# Reading a nanobody interface, mutation by mutation

The target was a bacterial plasmid maintenance system killer protein, and the binder was a 121-residue nanobody (VHH).

Target sequence: MIENFKDRRLKRLYERADRSKIQADLVDKVERILARLEQALVIEDMDLPGYRLHSLKGDLKGFWSVSISGNWRVIFRFENGKARDVEMIDYH

Starting nanobody: QVQLVESGGGLVQPGGSLRLSCAASGFLLIVAPMYWVRQPPGKGLEWVSGINVGGGETIYADSVEGRFTIIRDNDKKMVYLQMTSLKTEDTAVYYCAKGRRLGPNGPLEYEGQGTQVTVSS

Modelled complex:
Amino acid sequence: MIENFKDRRLKRLYERADRSKIQADLVDKVERILARLEQALVIEDMDLPGYRLHSLKGDLKGFWSVSISGNWRVIFRFENGKARDVEMIDYH
Amino acid sequence: QVQLVESGGGLVQPGGSLRLSCAASGFLLIVAPMYWVRQPPGKGLEWVSGINVGGGETIYADSVEGRFTIIRDNDKKMVYLQMTSLKTEDTAVYYCAKGRRLGPNGPLEYEGQGTQVTVSS
């Protein structure tokens, strides 16, 4: 279950179905990732082909990452079936 | 604003069929488990059916399993309840509802205004 967002683009998409703040070629995949994340009970539920699930280091310690397309990723904290601080980043 | 608008109710004979529709707006349907609940005359709400975000997992109350089918169409922003082999005890106001997690008694966040189904011999 998603509890909150750090990213206002993702919050608008999730709460209001506002696709206009996300690149058109990314938004369908972002919706699929959010749908999966909403229903995840354990972090391994996010370990799907092509998602390249992994934990982050350094300034993003405590976050998990899944791939959207290219360098774009969804990052989030995950604990006890709850996703927090969900954000979309361009990771060059 | 979350908005759920039910339609397709009516008067039908026992053994008949109806398809209820729910138009959903103001939220991202694909991330929400969706439900049908009903209120029989003079009774409280009772759970009927639920469908998960992926559309592959469905659950039904024992009283309707095998007769009712819940369907979601995320592209059209619609949820349906296909009802067959209707019985007089199926008479109720039927509500479309948005939940958080799929389950027979999962908490409901929003419900529509309802559509009346009357099954009369």

The site on the target was mostly helical. It took in Leu13 to Arg16 and a second stretch where nonpolar Leu34 and Ala35 lay among the charged and polar Glu31, Arg32, Glu38 and Gln39. Loops supplied Met1, Ile2, Ala17, Ala40, Leu41 and Gly81. Residues are numbered sequentially along each chain, with no antibody numbering scheme.

All structures and outcomes here were computed, and none was confirmed by experiment. A script chose the mutations, and each variant was built on the current lead, the best design up to that point, and compared with it. The starting nanobody could not be placed on the target with confidence.

## Variant 1: L28F

L28F, in the nanobody's first binding loop (CDR1), ranked worse than the start. It exchanged a branched side chain for a larger aromatic one. Neither design had a dependable position on the target, so contacts could not explain the difference.

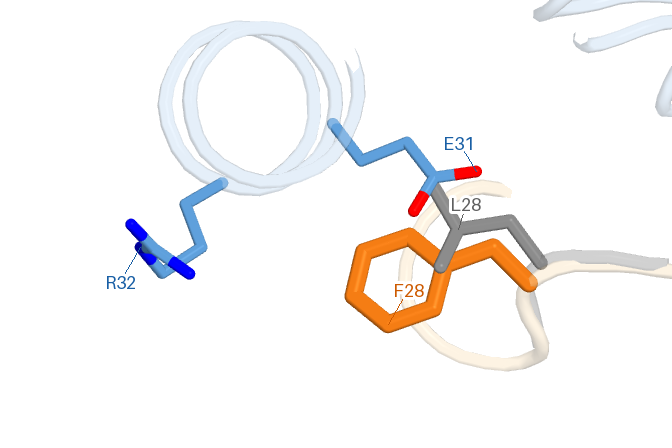
L28F near target Glu31 and Arg32, with the old binder laid onto the new pose, the old side chain in gray, the new one in orange and target residues in blue. Here and below, any dashes link polar atoms that lie close in one sampled model; the text follows the consensus of the predictions, so the two can differ.

## Variant 2: I30F

Predicted affinity decreased with I30F. This put an aromatic ring in place of isoleucine further along CDR1. The binding mode remained uncertain, leaving no way to tell what the ring touched, and the start stayed in the lead.

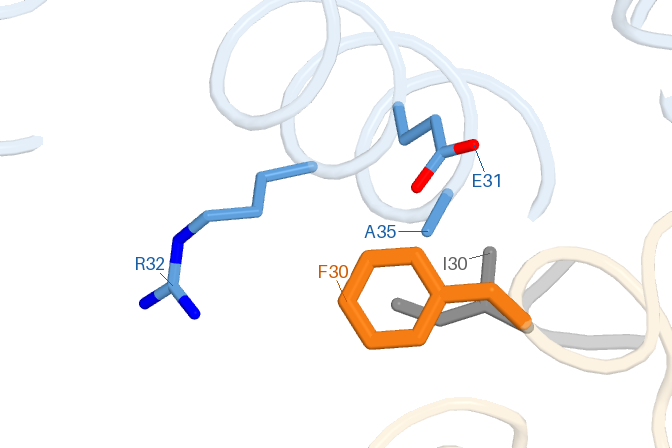
I30F beside target Glu31, Arg32 and Ala35.

## Variant 3: F27N

F27N also ranked worse. The chemistry ran the other way here, trading a ring near the beginning of CDR1 for a small polar amide. Phenylalanine at this position often helps support an antibody loop, but without a reliable complex that was only a possible explanation.

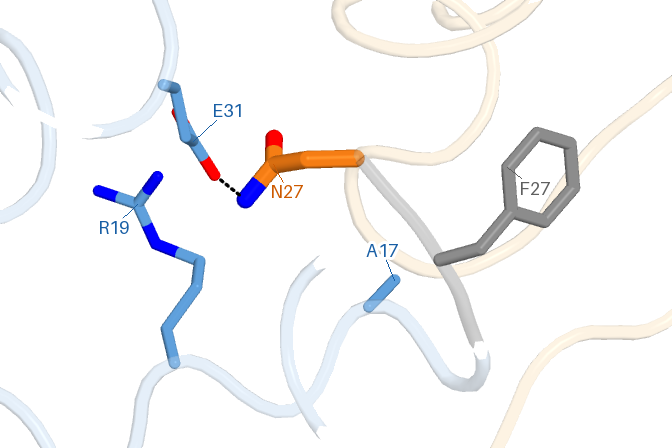
F27N with target Ala17, Arg19 and Glu31, the old binder overlaid on the new pose.

## Variant 4: N52Y and R100F

Together, N52Y in CDR2 and R100F in CDR3 decreased predicted affinity. Both introduced rings, and the second removed a positive charge. The nanobody still had no settled placement, and the effects of the two mutations could not be separated. Neither was kept.

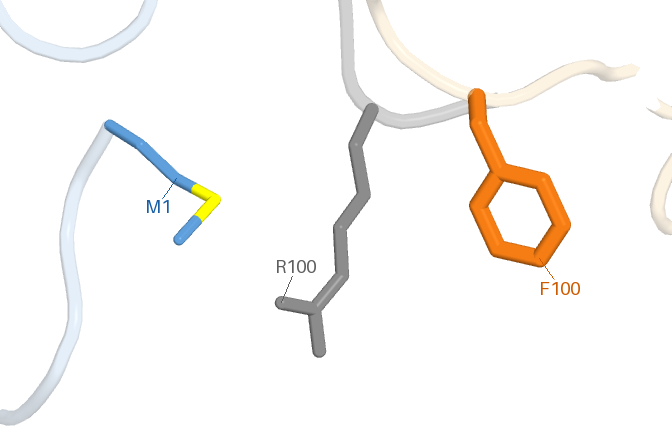
R100F shown with target Met1.

## Variant 5: V31A and A32F

The CDR1 pair V31A and A32F ranked far better, and this variant became the current lead.

The nanobody now adopted a well-defined pose. Its Ala31 sat against target Ala35 and Glu38, while its backbone hydrogen-bonded to target Gln39. Next door, Phe32 rested on target Tyr14 and Glu38. Plausibly, the small alanine let the loop approach the helix while the new ring covered surface that a methyl group could not reach. This variant alone could not divide the credit.

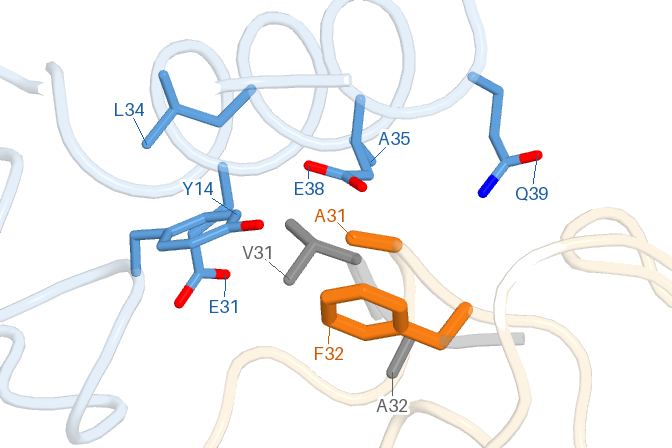
V31A and A32F among target Tyr14, Glu31, Leu34, Ala35, Glu38 and Gln39.

## Variant 6: L28N and F32L

Combining L28N with F32L brought a large decrease in predicted affinity. In the current lead, Leu28 lay against target Tyr14 and Glu31 and shared a backbone-to-backbone hydrogen bond with that tyrosine, which binder Phe32 also touched. The variant could no longer be placed reliably. Making one side chain polar and the other smaller may have stripped away the nonpolar cover around the tyrosine, though either mutation could have dominated.

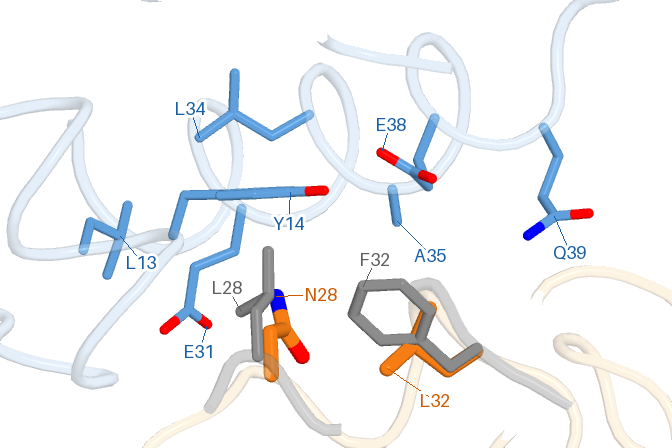
L28N and F32L laid onto the earlier design's pose, with target Leu13, Tyr14, Glu31, Leu34, Ala35, Glu38 and Gln39.

## Variant 7: I30L and F32L

I30L with F32L ranked far worse. Binder Ile30 had contacted target Glu31 and Ala35, and Phe32 had met target Tyr14 and Glu38. With leucine at both positions, the pose became uncertain. F32L was common to this variant and the previous one, hinting that leucine could not stand in for the flat ring, although neither tested it alone.

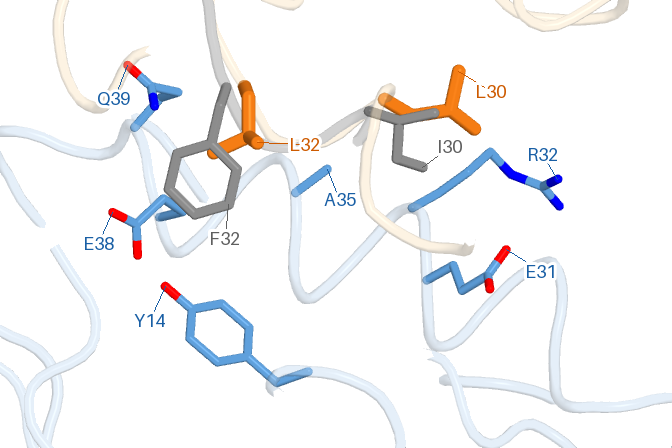
I30L and F32L with target Tyr14, Glu31, Arg32, Ala35, Glu38 and Gln39.

## Variant 8: R101N

R101N, in CDR3, decreased predicted affinity. The binder's Arg101 had donated a hydrogen bond to the backbone of target Gln39, whereas asparagine only grazed that residue. Asparagine can donate hydrogen bonds too, but it is much shorter and uncharged, so lost reach was a likely cause. Arg101 stayed.

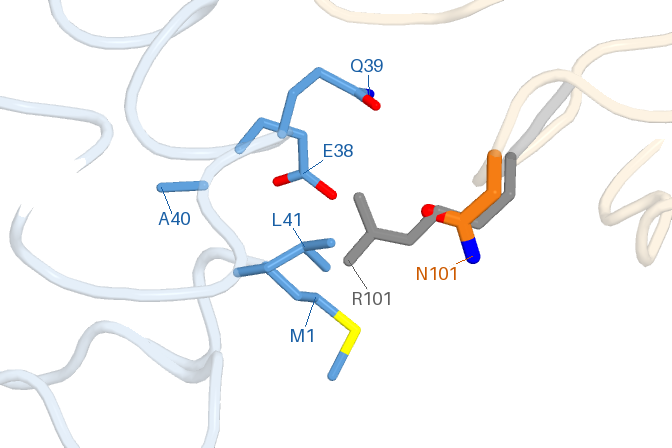
R101N alongside target Met1, Glu38, Gln39, Ala40 and Leu41.

## Variant 9: V53P

V53P, in CDR2, ranked better and was carried forward. Proline leaned on target Gln39 just as valine had, while binder Arg101 gained a hydrogen bond to the backbone of target Glu38. Because proline restricts the backbone, it may have held CDR2 in a shape that helped neighboring CDR3 meet the end of the target helix.

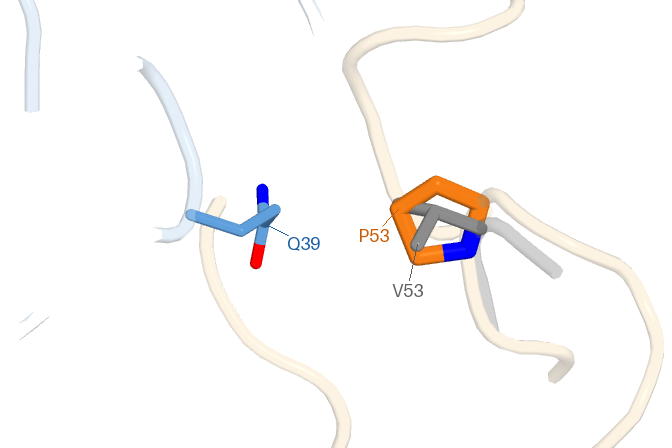
V53P next to target Gln39.

## Variant 10: L28Y

Predicted affinity decreased sharply with L28Y. Leucine had fitted against target Tyr14 and Glu31, but the tyrosine variant had no trustworthy pose. Its longer, rigid ring and polar hydroxyl probably did not suit that space. Phenylalanine had also ranked worse here in variant 1, consistent with a preference for a moderately sized aliphatic side chain.

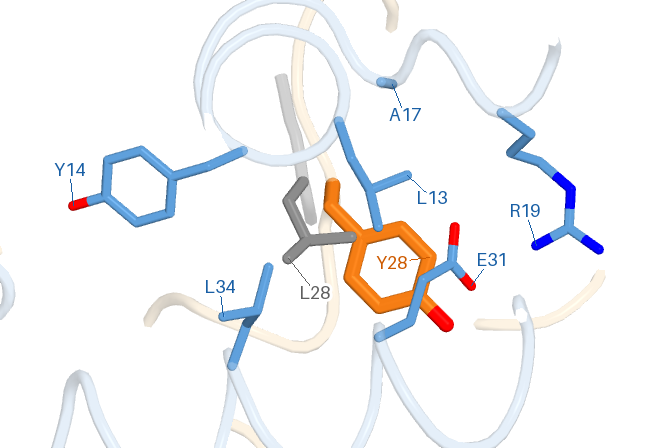
L28Y placed on the earlier design's pose, with target Leu13, Tyr14, Ala17, Arg19, Glu31 and Leu34.

## Variant 11: L29F

With L29F, predicted affinity increased, and the mutation joined the current lead. Neither leucine nor phenylalanine at this CDR1 position touched the target consistently.

Elsewhere, hydrogen bonds seen in an earlier lead returned: one joined the backbones of binder Leu28 and target Tyr14, and another ran from binder Arg101 to the backbone of target Gln39. The ring may have acted indirectly, bracing the loop so that other residues lined up better.

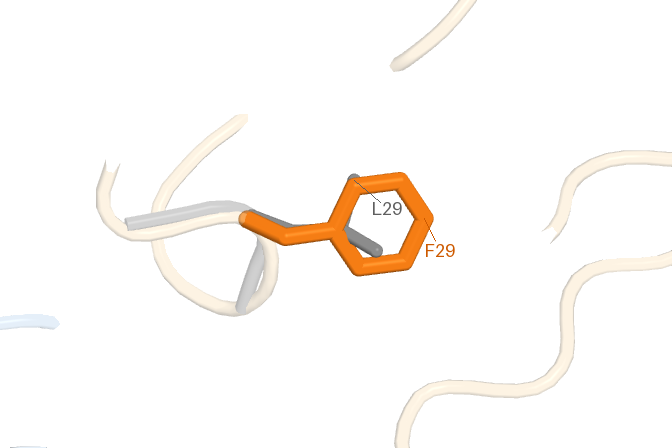
L29F, with no target residue near enough to be drawn.

## Variant 12: A31V

A31V, which restored the starting residue, ranked far worse. Valine kept alanine's contacts with target Ala35, Glu38 and Gln39 and also reached target Tyr14, while binder Leu28 picked up target Leu13. However, Leu28 lost its backbone hydrogen bond with target Tyr14, binder Phe32 came away from target Glu38, and the backbone of binder Arg100 lost its hydrogen bond to target Gln39.

The extra bulk seemed to wedge the surrounding interface out of alignment. This single mutation showed that Ala31 mattered in itself, and that a residue can touch more of the target while the design as a whole suffers.

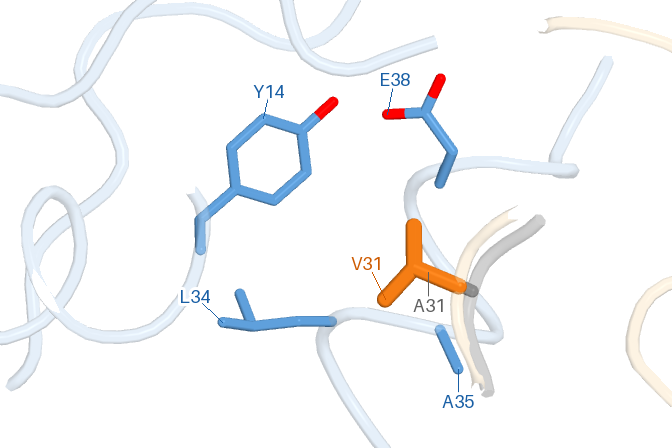
A31V facing target Tyr14, Leu34, Ala35 and Glu38.

## Variant 13: I30L

On its own, I30L left predicted affinity essentially unchanged. Isoleucine had lain across target Glu31, Arg32 and Ala35, and leucine retained the contacts with Arg32 and Ala35. Similar size and nonpolar character appeared to be enough, though the current lead kept Ile30. This tolerance, seen in a later background, pointed further toward F32L as the main problem in variant 7.

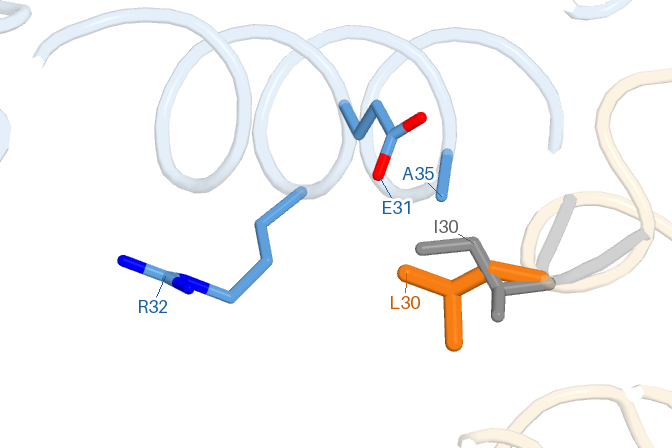
I30L against target Glu31, Arg32 and Ala35.

## Variant 14: P53R and R100Y

The variant carrying P53R and R100Y ranked far worse. Where Pro53 had rested on target Gln39, Arg53 brought a positive charge close to the target's own Arg36.

In CDR3, Arg100 had formed a salt bridge with target Glu38 and hydrogen bonds to target Tyr14 and the backbone of target Ile2. Tyrosine lost these, keeping only the packing against target Met1 and the backbone hydrogen bond to target Gln39. Charge repulsion and the lost polar network were both credible causes, in unknown proportions.

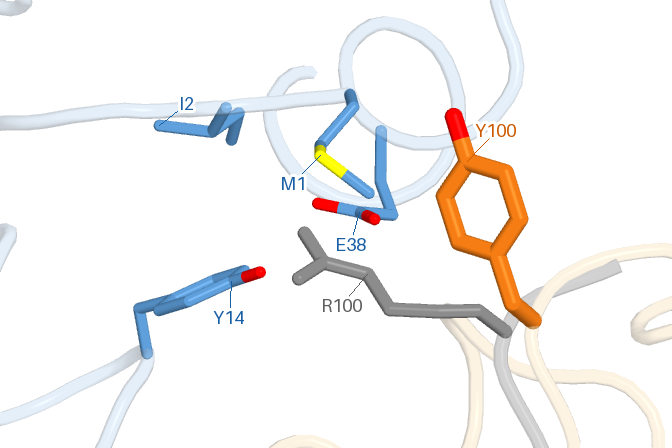
R100Y surrounded by target Met1, Ile2, Tyr14 and Glu38.

## Variant 15: P33I

P33I, at the end of CDR1, ranked about level with the current lead and was not adopted. Both side chains merely brushed target Gln39. Binder Arg101 gained contact with target Met1 but lost its hydrogen bond to the backbone of target Gln39, and binder Phe32 lost contact with target Glu38. These shifts did not clearly explain why the ranking held steady.

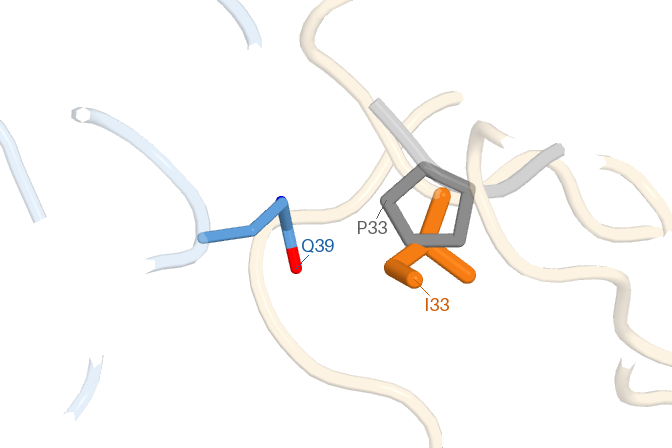
P33I near target Gln39.

## Variant 16: I30L and P53V

Pairing I30L with P53V decreased predicted affinity. Binder Leu30 touched only target Ala35, giving up Glu31 and Arg32, while Val53 met target Gln39 as proline had. Since I30L alone had been neutral and proline had outranked valine in variant 9, removing the proline was the likelier cause.

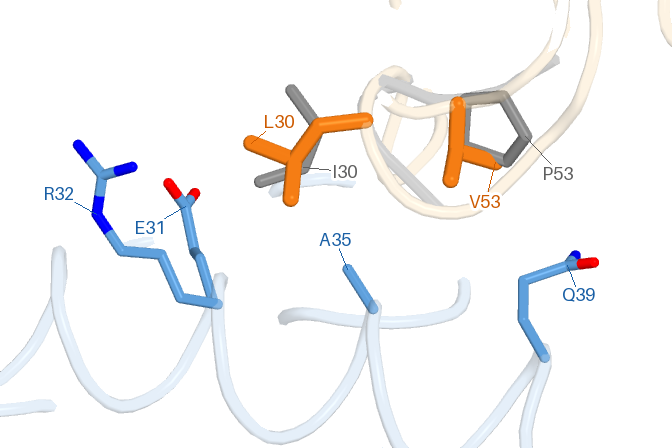
I30L and P53V with target Glu31, Arg32, Ala35 and Gln39.

## Variant 17: F32Y and R101L

F32Y plus R101L ranked far worse, and the pose was no longer well defined. Tyrosine added a hydroxyl to the ring that had lain against target Tyr14 and Glu38. Leucine's side chain could not reproduce the hydrogen bonds from binder Arg101 to target Gln39 and to the backbone of target Glu38 and Gln39. Variant 8 had already shown a cost to losing that arginine, so the hydroxyl's own effect remained unknown.

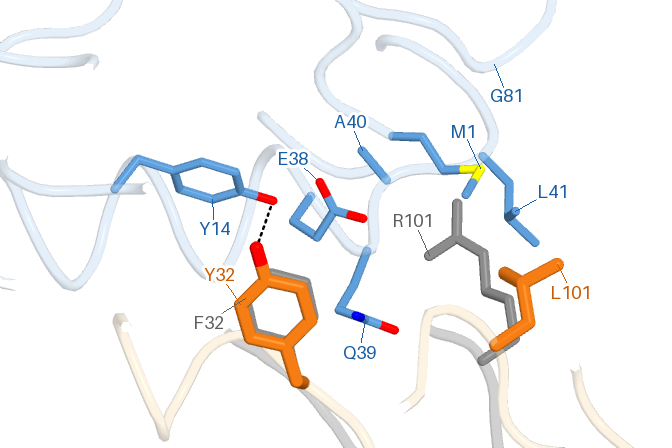
F32Y and R101L amid target Met1, Tyr14, Glu38, Gln39, Ala40, Leu41 and Gly81.

## Variant 18: I30K

I30K produced a large decrease in predicted affinity. Lysine stayed in contact with target Glu31 and even formed a salt bridge with it, but gave up isoleucine's packing against target Arg32 and Ala35. Binder Arg101 also lost its hydrogen bond to the backbone of target Gln39. Surface salt bridges compete with water, and this one apparently could not repay the loss of a snug nonpolar fit.

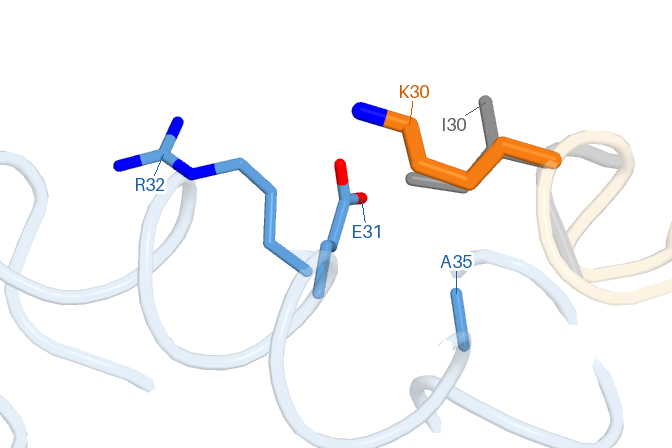
I30K beside target Glu31, Arg32 and Ala35.

## Variant 19: A31K

A31K ranked far worse than the current lead. Alanine had tucked against target Ala35 and Glu38, whereas the lysine variant could not be positioned with confidence. The nearby glutamate might look like a natural partner for lysine, but even valine had seemed too large here. Lack of room was the simplest reading of both results.

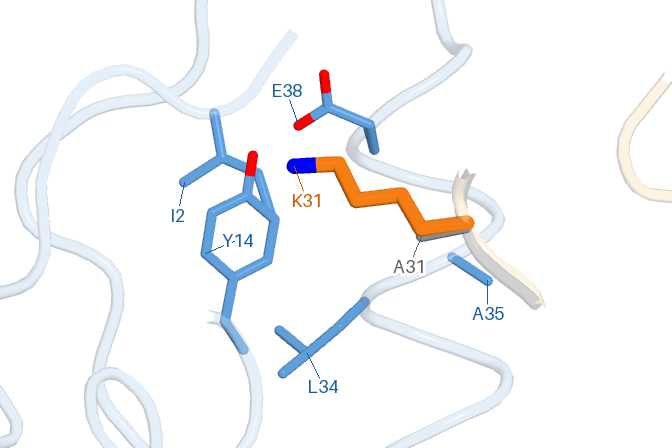
A31K overlaid on the earlier design's pose, with target Ile2, Tyr14, Leu34, Ala35 and Glu38.

## The final design

The best design overall was variant 11, carrying L29F, V31A, A32F and V53P. It ranked far better than the start and had a confidently predicted interface.

Final sequence: QVQLVESGGGLVQPGGSLRLSCAASGFLFIAFPMYWVRQPPGKGLEWVSGINPGGGETIYADSVEGRFTIIRDNDKKMVYLQMTSLKTEDTAVYYCAKGRRLGPNGPLEYEGQGTQVTVSS

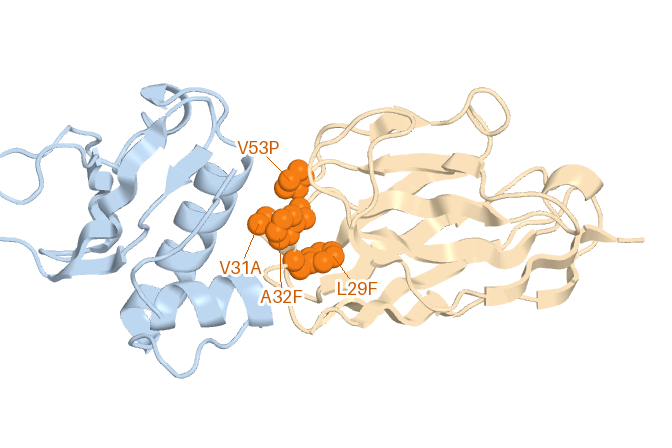
The whole final complex, with the target in pale blue, the binder in pale orange and the side chains that differ from the start as orange spheres.

## What this target wants from a binder

The predictions favored a closely fitted, nonpolar CDR1 across the target's helices. That meant leucine at binder position 28 against target Tyr14, Glu31 and Leu34, isoleucine or leucine at 30 over target Arg32 and Ala35, and a small alanine at 31 against target Ala35 and Glu38. Phenylalanine at 32, beside target Tyr14 and Glu38, also appeared important, although it was only ever changed alongside another residue.

CDR3 supplied the polar side of the interface through long, hydrogen-bonding arginines. Arg101 reached the target backbone at Glu38 and Gln39, while Arg100, never mutated alone, linked target Ile2, Tyr14 and Glu38. Binder Pro53, resting on target Gln39, and Phe29, with no lasting target contact, were favored too, probably for shaping their loops.

The predictions argued against extra bulk at binder position 31, aromatic rings at 28, lysine at 30 and a short replacement for Arg101. Less directly, they discouraged replacing Phe32 or Arg100, or putting a positive charge at 53 near target Arg36. On this surface, they favored side chains that fitted the available room and left the surrounding backbone hydrogen bonds intact.